# Fitting a minibinder to a MerR regulator

A protein surface that mixes greasy side chains with charges of both signs sets a binder two tasks at once: cover the nonpolar atoms, and leave each charge either paired or in water. Our site is such a surface, a mostly helical patch of aromatic rings, serines, arginines and aspartates on a DNA-binding MerR transcriptional regulator from Actinomycetes. All structures and binding outcomes here are computed, not measured.

The target: MTGVNELYSIGNVARRTCLSVSAIRFYADEGVVTPTGLTDGGFRRYDVHAIARLELVRTLRDLGAGLDDIRRVLAAETTLHDLAVTHLRLVEDRLRQFRARRAALRTSTGPGAASSSSTRTAGRHSGLPRRPACSC

The starting design, a 92-residue minibinder: MNRYEQILRLARRIRRRARSLPSGDGVYVIDVTMFDASGRVRATRLLEASDLRDVGMYLADALGDDDDDDDDEEYTFEWSIRFVPDAARAAQ

Predicted starting complex, target first:
Amino acid sequence: MTGVNELYSIGNVARRTCLSVSAIRFYADEGVVTPTGLTDGGFRRYDVHAIARLELVRTLRDLGAGLDDIRRVLAAETTLHDLAVTHLRLVEDRLRQFRARRAALRTSTGPGAASSSSTRTAGRHSGLPRRPACSC
Amino acid sequence: MNRYEQILRLARRIRRRARSLPSGDGVYVIDVTMFDASGRVRATRLLEASDLRDVGMYLADALGDDDDDDDDEEYTFEWSIRFVPDAARAAQ
């Protein structure tokens, strides 16, 4: 595509980032991730750089980050590469956390822990997706 | 008024109420129940925020919709907010 970045609608971005349209509007209104442009009708449009920023926002929110922390991380990461590197580190840290939880649960469930353990320990603060959202 | 605008109005009301609460080292605990126009529960959320500026973000994430249409359905909210100092949290 010569000289023109492809732009995506807010609905497409919501599906790709696993954020609600309301959340994406909020981040635009707060200047956290501004739209790349508007249509003549005033509809928000996003390029791949804006989508990458929103994907990182989703991960930071899953980790419990506040708005100021999100702004700070996004301010430090200006290229798609730097965003992707930072995002990968966060995902790997999350995986490490879940592996530790699994190990602790296996210890707590006793000698027969080879069987699948109970999931009754789901906390009310967990950001577990209720659907396979990230495969959008 | 669409759902997003109703959520932002709720966030402003919650922040206004919070001005009468203690502040400092600790967290605000927010309970929200959203009812649709028929009075059915659409969502119940327990949220913790150390910074009241985050309330809009938490509510948009928690109560938002993937619908980009202007939905004029009127929602009703029952909610409370309290401040829990770090000292009280450490004692529990």
């Amino acid at each position: 595509m010569t000289g023109v970045n492809e732009l995506y609608s807010i609905g497409n971005v919501a599906r790709r980032t696993c954020l609600s349209v309301s959340a994406i509007r909020f981040y635009a209104d707060e200047g956290v991730v501004t739209p790349t442009g508007l249509t003549d009708g005033g509809f928000r449009r996003y390029d791949v750089h804006a989508i990458a920023r929103l994907e990182l926002v989703r991960t930071l929110r899953d980790l419990g980050a506040g708005l100021d922390d999100i702004r700070r991380v996004l301010a430090a990461e200006t290229t798609l590469h730097d965003l992707a590197v930072t995002h990968l580190r966060l995902v790997e840290d999350r995986l490490r956390q879940f592996r530790a939880r699994r190990a602790a649960l296996r210890t707590s469930t006793g000698p027969g822990a080879a069987s699948s353990s109970s999931t009754r320990t789901a906390g009310r603060h967990s950001g577990l997706p209720r659907r396979p959202a990230c495969s959008c | 008024m669409n759902r997003y605008e109703q959520i932002l109005r709720l966030a402003r009301r919650i922040r206004r109420r919070a001005r009468s609460l203690p502040s400092g080292d600790g967290v605000y605990v927010i309970d929200v129940t959203m009812f649709d126009a028929s009075g059915r529960v659409r969502a119940t959320r327990l949220l913790e925020a150390s910074d009241l500026r985050d309330v809009g973000m938490y509510l948009a994430d928690a109560l938002g919709d993937d619908d980009d249409d202007d939905d004029d359905e009127e929602y009703t909210f029952e909610w409370s907010i309290r401040f829990v100092p770090d000292a009280a949290r450490a004692a529990q």

In the starting model, binder Y4 on the first helix lies against target S22, R25 and F26 and hydrogen bonds to D29. On the second helix, binder M57 nestles among target F26, Y27, R61, G66 and L67, while binder D61 forms a salt bridge with target R61. An acidic binder loop follows that helix.

Each round edits the best design so far, called the parent. Edits always refer to binder positions.

## Round 1: M57Q+D61E

The M57Q+D61E variant versus the parent: it is predicted to bind far more weakly. No reliable bound arrangement emerges, so there are no new contacts to inspect. Glutamine puts a polar amide where methionine meets the target's rings and L67, a plausible cost. Glutamate keeps the charge facing target R61 but lengthens its reach.

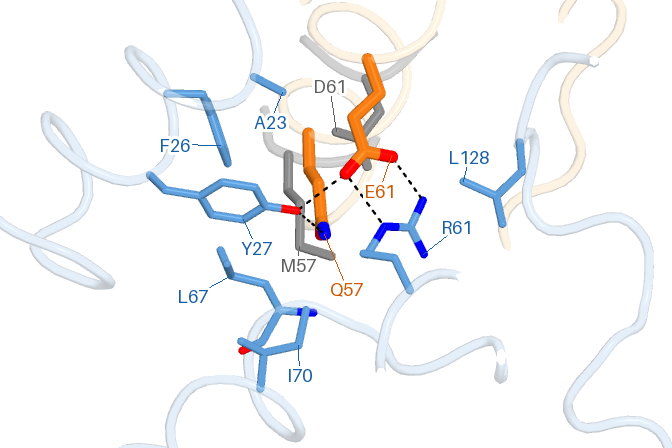
M57Q+D61E, with old side chains in gray, new ones in orange, and target residues including F26, Y27, R61 and L67 in blue. Each close-up shows one of several predicted models, with close polar atoms joined by dashes; only those that persist from model to model count as bonds in the text.

## Round 2: Y4E+D54M

The thing to know about Y4E+D54M is that it greatly weakens the predicted interaction, leaving no trustworthy complex. Y4E trades a ring for a negative charge near target D29. On the second helix, D54M removes a hydrogen bond to the backbone of target L67. Either change could be responsible.

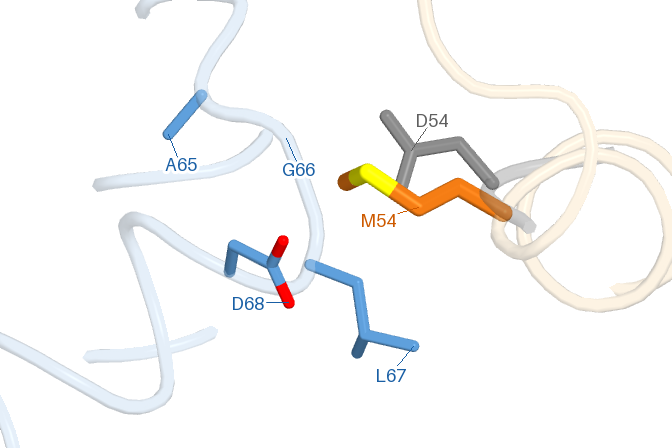
D54M laid onto the parent's pose, beside target A65, G66, L67 and D68.

## Round 3: M57W+Y58L

M57W+Y58L, compared with the parent, is predicted to reduce affinity sharply, and the binder cannot be placed with confidence. A rigid tryptophan may not fit where flexible methionine threads between target side chains. Next door, leucine replaces a tyrosine that rests on target R61.

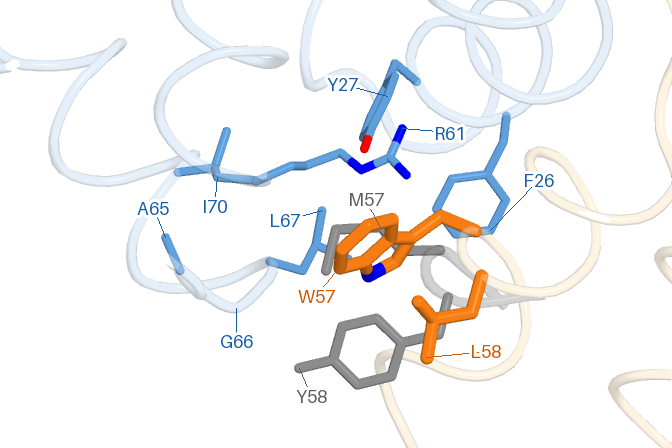
M57W+Y58L among target F26, Y27, R61 and L67.

## Round 4: Y4W+D68Y

Set against the parent, the Y4W+D68Y variant is expected to bind much more weakly, with no dependable placement. Tryptophan keeps position 4 aromatic, but it is bulkier and lacks the hydroxyl suited to target D29. In the binder's loop, D68Y gives up a salt bridge with target R25. The two costs cannot be separated.

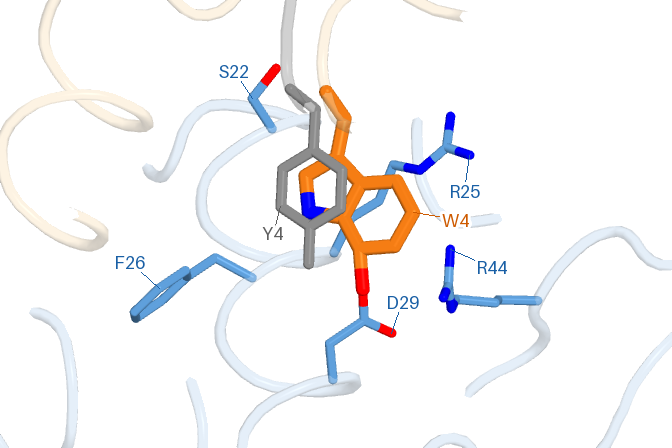
Y4W beside target S22, R25, F26 and D29.

## Round 5: D51P+D65G

The main point about D51P+D65G is that it strengthens the modelled interaction. Binder D51, in the loop before the second helix, sits near the like charge of target D68. Proline makes no lasting contact there, but probably relieves the repulsion.

In the acidic loop, G65 keeps the backbone hydrogen bond to target V21, which needs no side chain. Binder Y4 now also presses against target D29, while binder D54 slips off target G66. Both edits are carried forward.

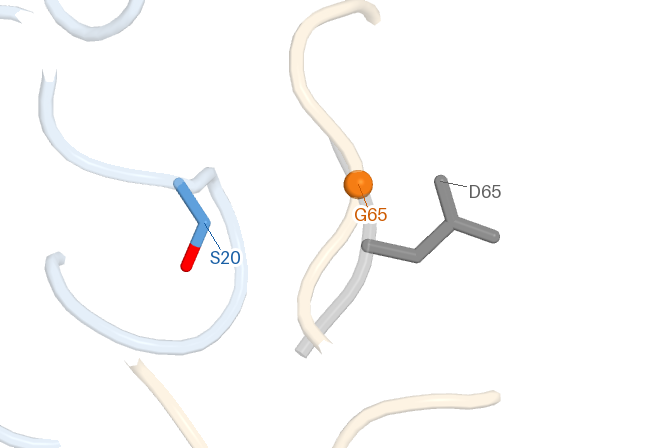
D65G near target S20.

## Round 6: L47M+G64T

L47M+G64T is predicted to lower affinity far below the new parent's, and the complex becomes uncertain. Binder L47, on the second strand, has no regular target partner, and loop residue G64 only grazes target S20 and S22. Branched threonine may crowd those serines or resist a backbone turn that glycine allows, though an effect of L47M on the fold is also possible.

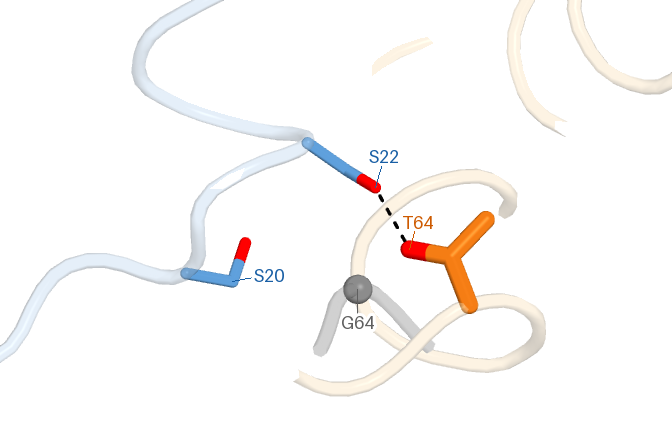
G64T beside target S20 and S22.

## Round 7: I7A+I81M

So, I7A+I81M versus the parent: the variant is predicted to bind more weakly. Alanine removes the first helix's light touch from position 7 on target S22, and position 81, on the third strand, still has no stable contact.

Elsewhere, binder A60 trades target S20 and S22 for F26, binder Y58 leaves target R61, and binder D61 picks up target S20 and A23. This reshuffling suggests an indirect effect on how the second helix sits.

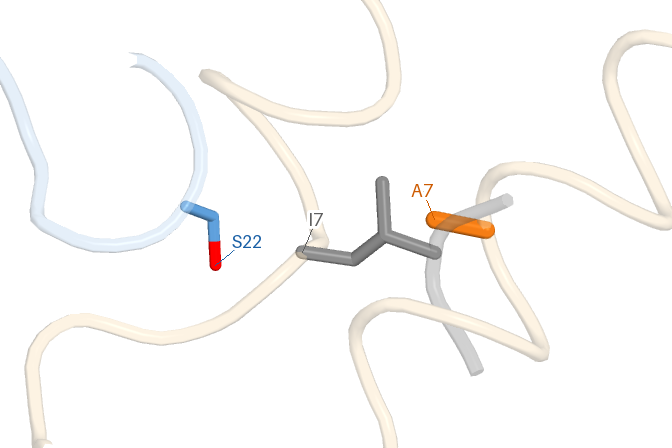
I7A next to target S22.

## Round 8: E48D+D68S

What E48D+D68S does is leave the predicted interaction about where it was. Position 48, on the second strand, holds no consistent contact with either acid. Binder D68 now only brushes target G11, R15 and V21, so serine, which drops those touches, seems to sacrifice little. The parent stays.

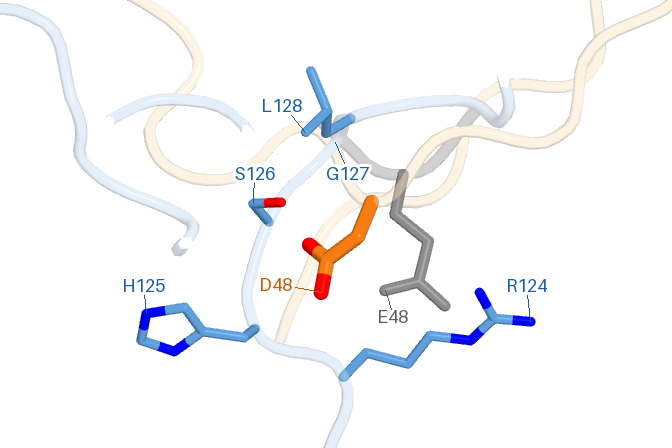
E48D with target residues R124 through L128.

## Round 9: R45K+A60L

R45K+A60L, compared with the parent, is predicted to reduce affinity. Strand position 45 has no settled contact before or after. On the second helix, binder A60 fits against target S22 and A23, with its backbone hydrogen bonded to target S20. Leucine exchanges all this for contact with target F26, perhaps because it is too large to sit as close.

Binder G65 gains a hydrogen bond to target S22, while binder Y4 loses its packing against target D29.

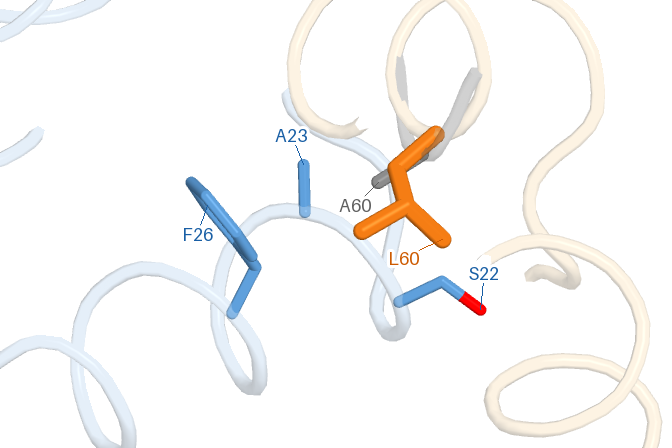
A60L beside target S22, A23 and F26.

## Round 10: N2Y+Y4L

Next to the parent, the N2Y+Y4L variant is expected to bind more weakly. Tyrosine near the binder's N-terminus turns a faint touch on target R25 into proper packing. Leucine at position 4 keeps target R25 and F26 but loses S22 and D29, including the hydrogen bond, suggesting that grease alone cannot replace tyrosine.

Binder A60 also leaves target S20, S22 and A23 for F26. New hydrogen bonds, from binder D61 to target Y27 and binder G65 to target S22, apparently do not compensate.

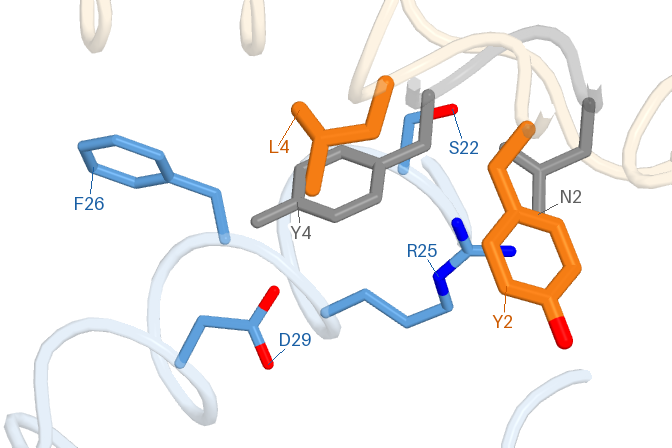
N2Y+Y4L with target S22, R25, F26 and D29.

## Round 11: M57W+G65D

The thing to know about M57W+G65D is that it severely weakens the computed interaction, with no convincing bound structure. G65D restores an aspartate that made the same backbone bond to target V21 in the starting design. Suspicion therefore falls on tryptophan's bulk, as in round 3, although neither round isolates it.

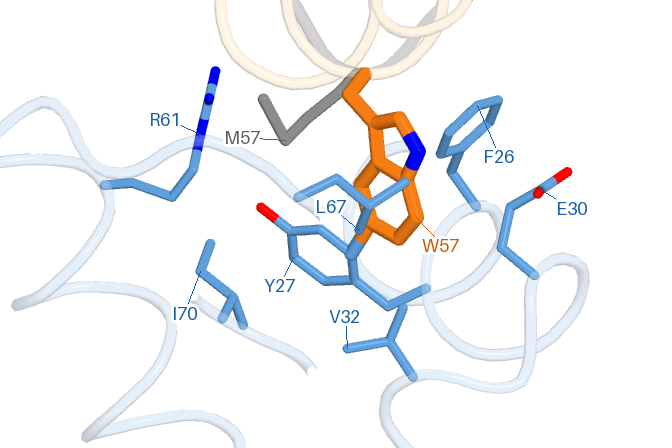
M57W among target F26, Y27, R61, L67 and I70.

## Round 12: R45Y+A60N

R45Y+A60N is predicted to lower affinity relative to the parent. Position 45 again finds no regular partner. Asparagine at 60 lies against target S22 and hydrogen bonds to it, but gives up alanine's contacts with target S20 and A23.

The binder shifts, losing the G65 bond to target V21 and the packing of Y4 against target D29. New hydrogen bonds seem a poor bargain when the rest of the interface moves out of place.

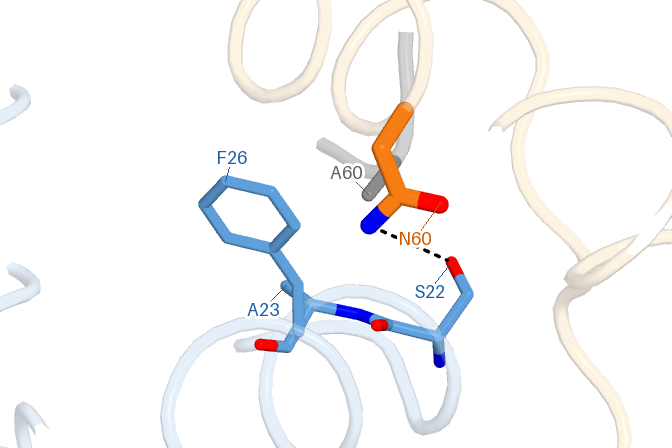
A60N beside target S22, A23 and F26.

## Round 13: D61E+D66S

The D61E+D66S variant versus the parent: it is predicted to bind more tightly. Glutamate keeps the salt bridge to target R61 and, one carbon longer, also lies against that arginine. In the loop, binder D66 skims target A14 and V21, and serine adds equally faint touches on G11 and R15. Binder A60 loses contact with target A23.

The closer fit to the arginine is a plausible explanation, though either edit may contribute. It also points to M57Q as the likelier problem in round 1. D61E and D66S both join the parent.

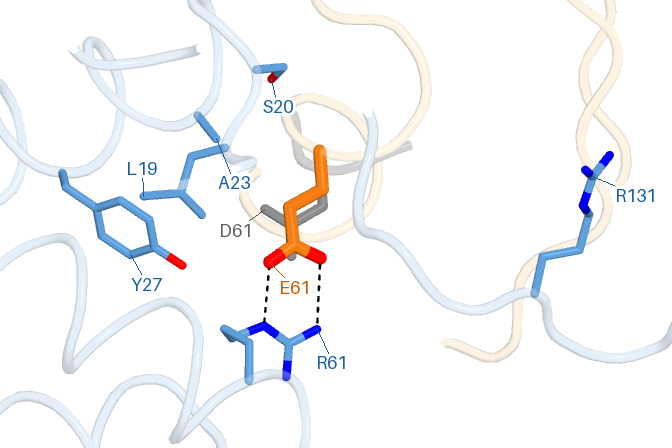
D61E with target residues including A23, Y27 and R61.

## Round 14: E61I+G64T

The upshot of E61I+G64T is a far weaker predicted interaction, with the binder's position unresolved. Isoleucine cannot form a salt bridge with target R61, and threonine again replaces the glycine beside target S20 and S22. Both variants carrying G64T fare badly, but each has a companion edit that could share the blame.

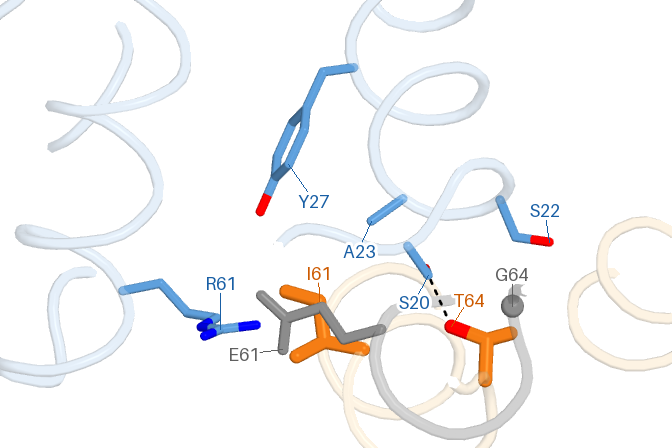
E61I+G64T near target S20, S22, A23, Y27 and R61.

## Round 15: Y58D+E61Y

Y58D+E61Y, compared with the parent, is predicted to reduce affinity greatly. The salt bridge with target R61 moves to binder position 58, which previously just leaned on it. The new Y61 contacts target L19 and R61 and hydrogen bonds to target R58 and D62, while binder M57 gains target G66. These contacts look favorable and do not explain the loss.

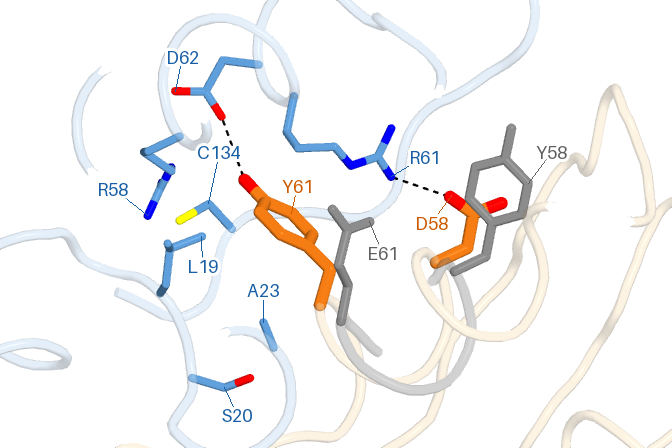
Y58D+E61Y with target residues including L19, R58, R61 and D62.

## Round 16: Y4R+E61R

Against the parent, the Y4R+E61R variant is expected to bind far more weakly, and no clear binding mode appears. E61R reverses the charge facing target R61, probably turning attraction into repulsion. Arginine at position 4 could in principle pair with target D29, but it removes the ring beside target F26 and brings positive charge toward target R25.

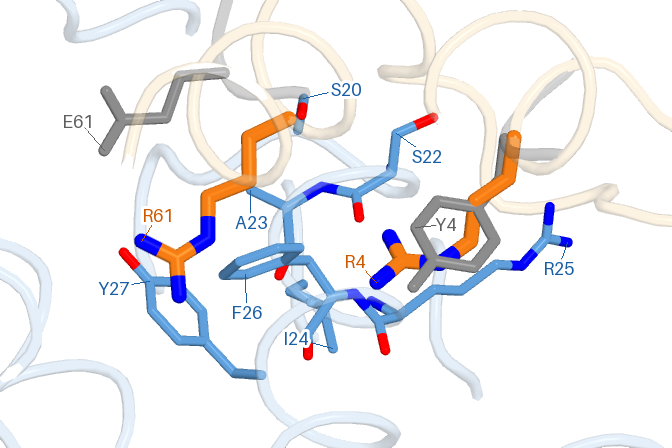
Y4R+E61R laid onto the parent's pose, with target residues including S22, R25, F26 and Y27.

## Round 17: A60L+D70N

The key fact about A60L+D70N is that it greatly weakens the modelled interaction. Leucine again swaps target S20 and S22 for F26. In the acidic loop, neutral asparagine loses the salt bridge that binder D70 makes with target R25, and binder G65 lets go of target V21. These loop losses may explain why the drop is steeper than in round 9, though the parents differ too.

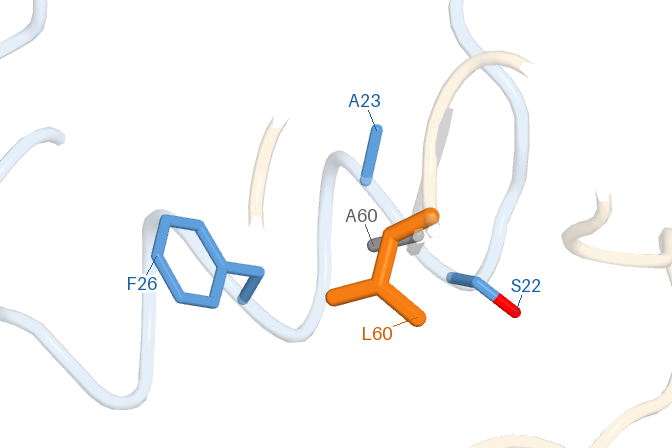
A60L with target S22, A23 and F26.

## Round 18: L8M+I81V

L8M+I81V, compared with the parent, is predicted to enhance affinity. On the first helix, binder L8 hardly reaches target F26, whereas the longer, unbranched methionine settles against the ring. Binder Y58 loses its contact with target R61.

Strand position 81 still has no sustained target contact, so the added ring coverage is the more visible explanation, although valine could help within the fold. Both edits are kept.

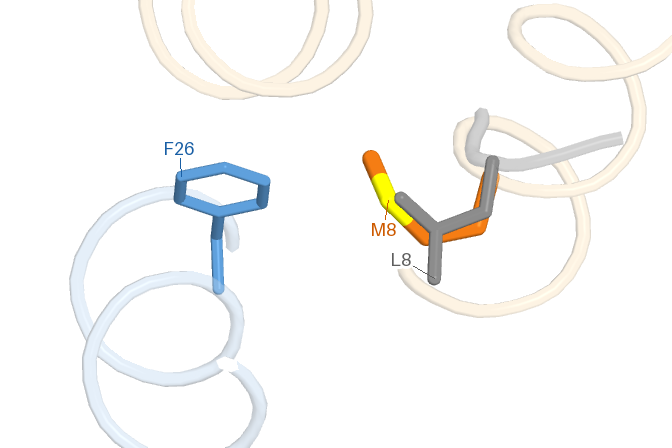
L8M beside target F26.

## What this target wants

The best design is the round 18 variant, carrying L8M+D51P+D61E+D65G+D66S+I81V. It has a confidently modelled interface and is predicted to bind far better than the start.

Its sequence: MNRYEQIMRLARRIRRRARSLPSGDGVYVIDVTMFDASGRVRATRLLEASPLRDVGMYLAEALGGSDDDDDDEEYTFEWSVRFVPDAARAAQ

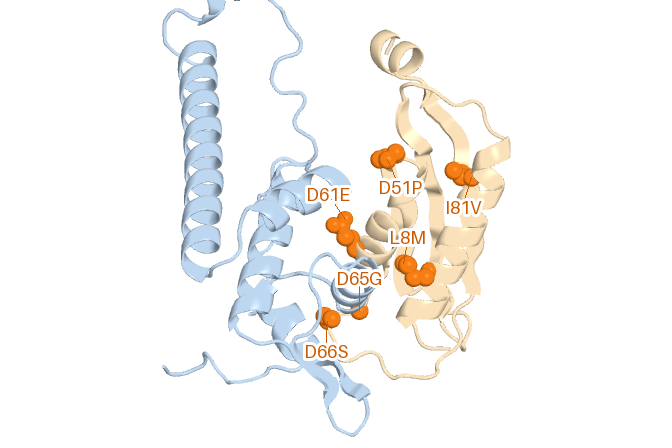
The final complex, with the target in pale blue, the binder in pale orange, and side chains that differ from the start as orange spheres.

Because the edits come in pairs, preferences at single positions are inferences. The predictions favor a nonpolar core around target F26, built from flexible methionines at binder positions 8 and 57 and a tyrosine at 4 that also hydrogen bonds to target D29. Binder M57 extends this core to target Y27, R61 and L67, and binder D54 rests on L67 too.

Around the core, they favor matched charges: glutamate at binder 61 for target R61, the retained binder R53 for target D68, and no acid at binder 51 nearby. Along target S20 to A23, they favor small residues that let the backbone approach, with binder A60 bonding to target S20, binder G65 bonding to target V21, and glycine kept at 64.

On the binder, the predictions argue against glutamine or tryptophan at 57, larger side chains at 60 and 64, replacing Y4, and removing the acid at 61. They also counsel caution about edits that add a local contact while disturbing the backbone hydrogen bonds that appear to seat the binder.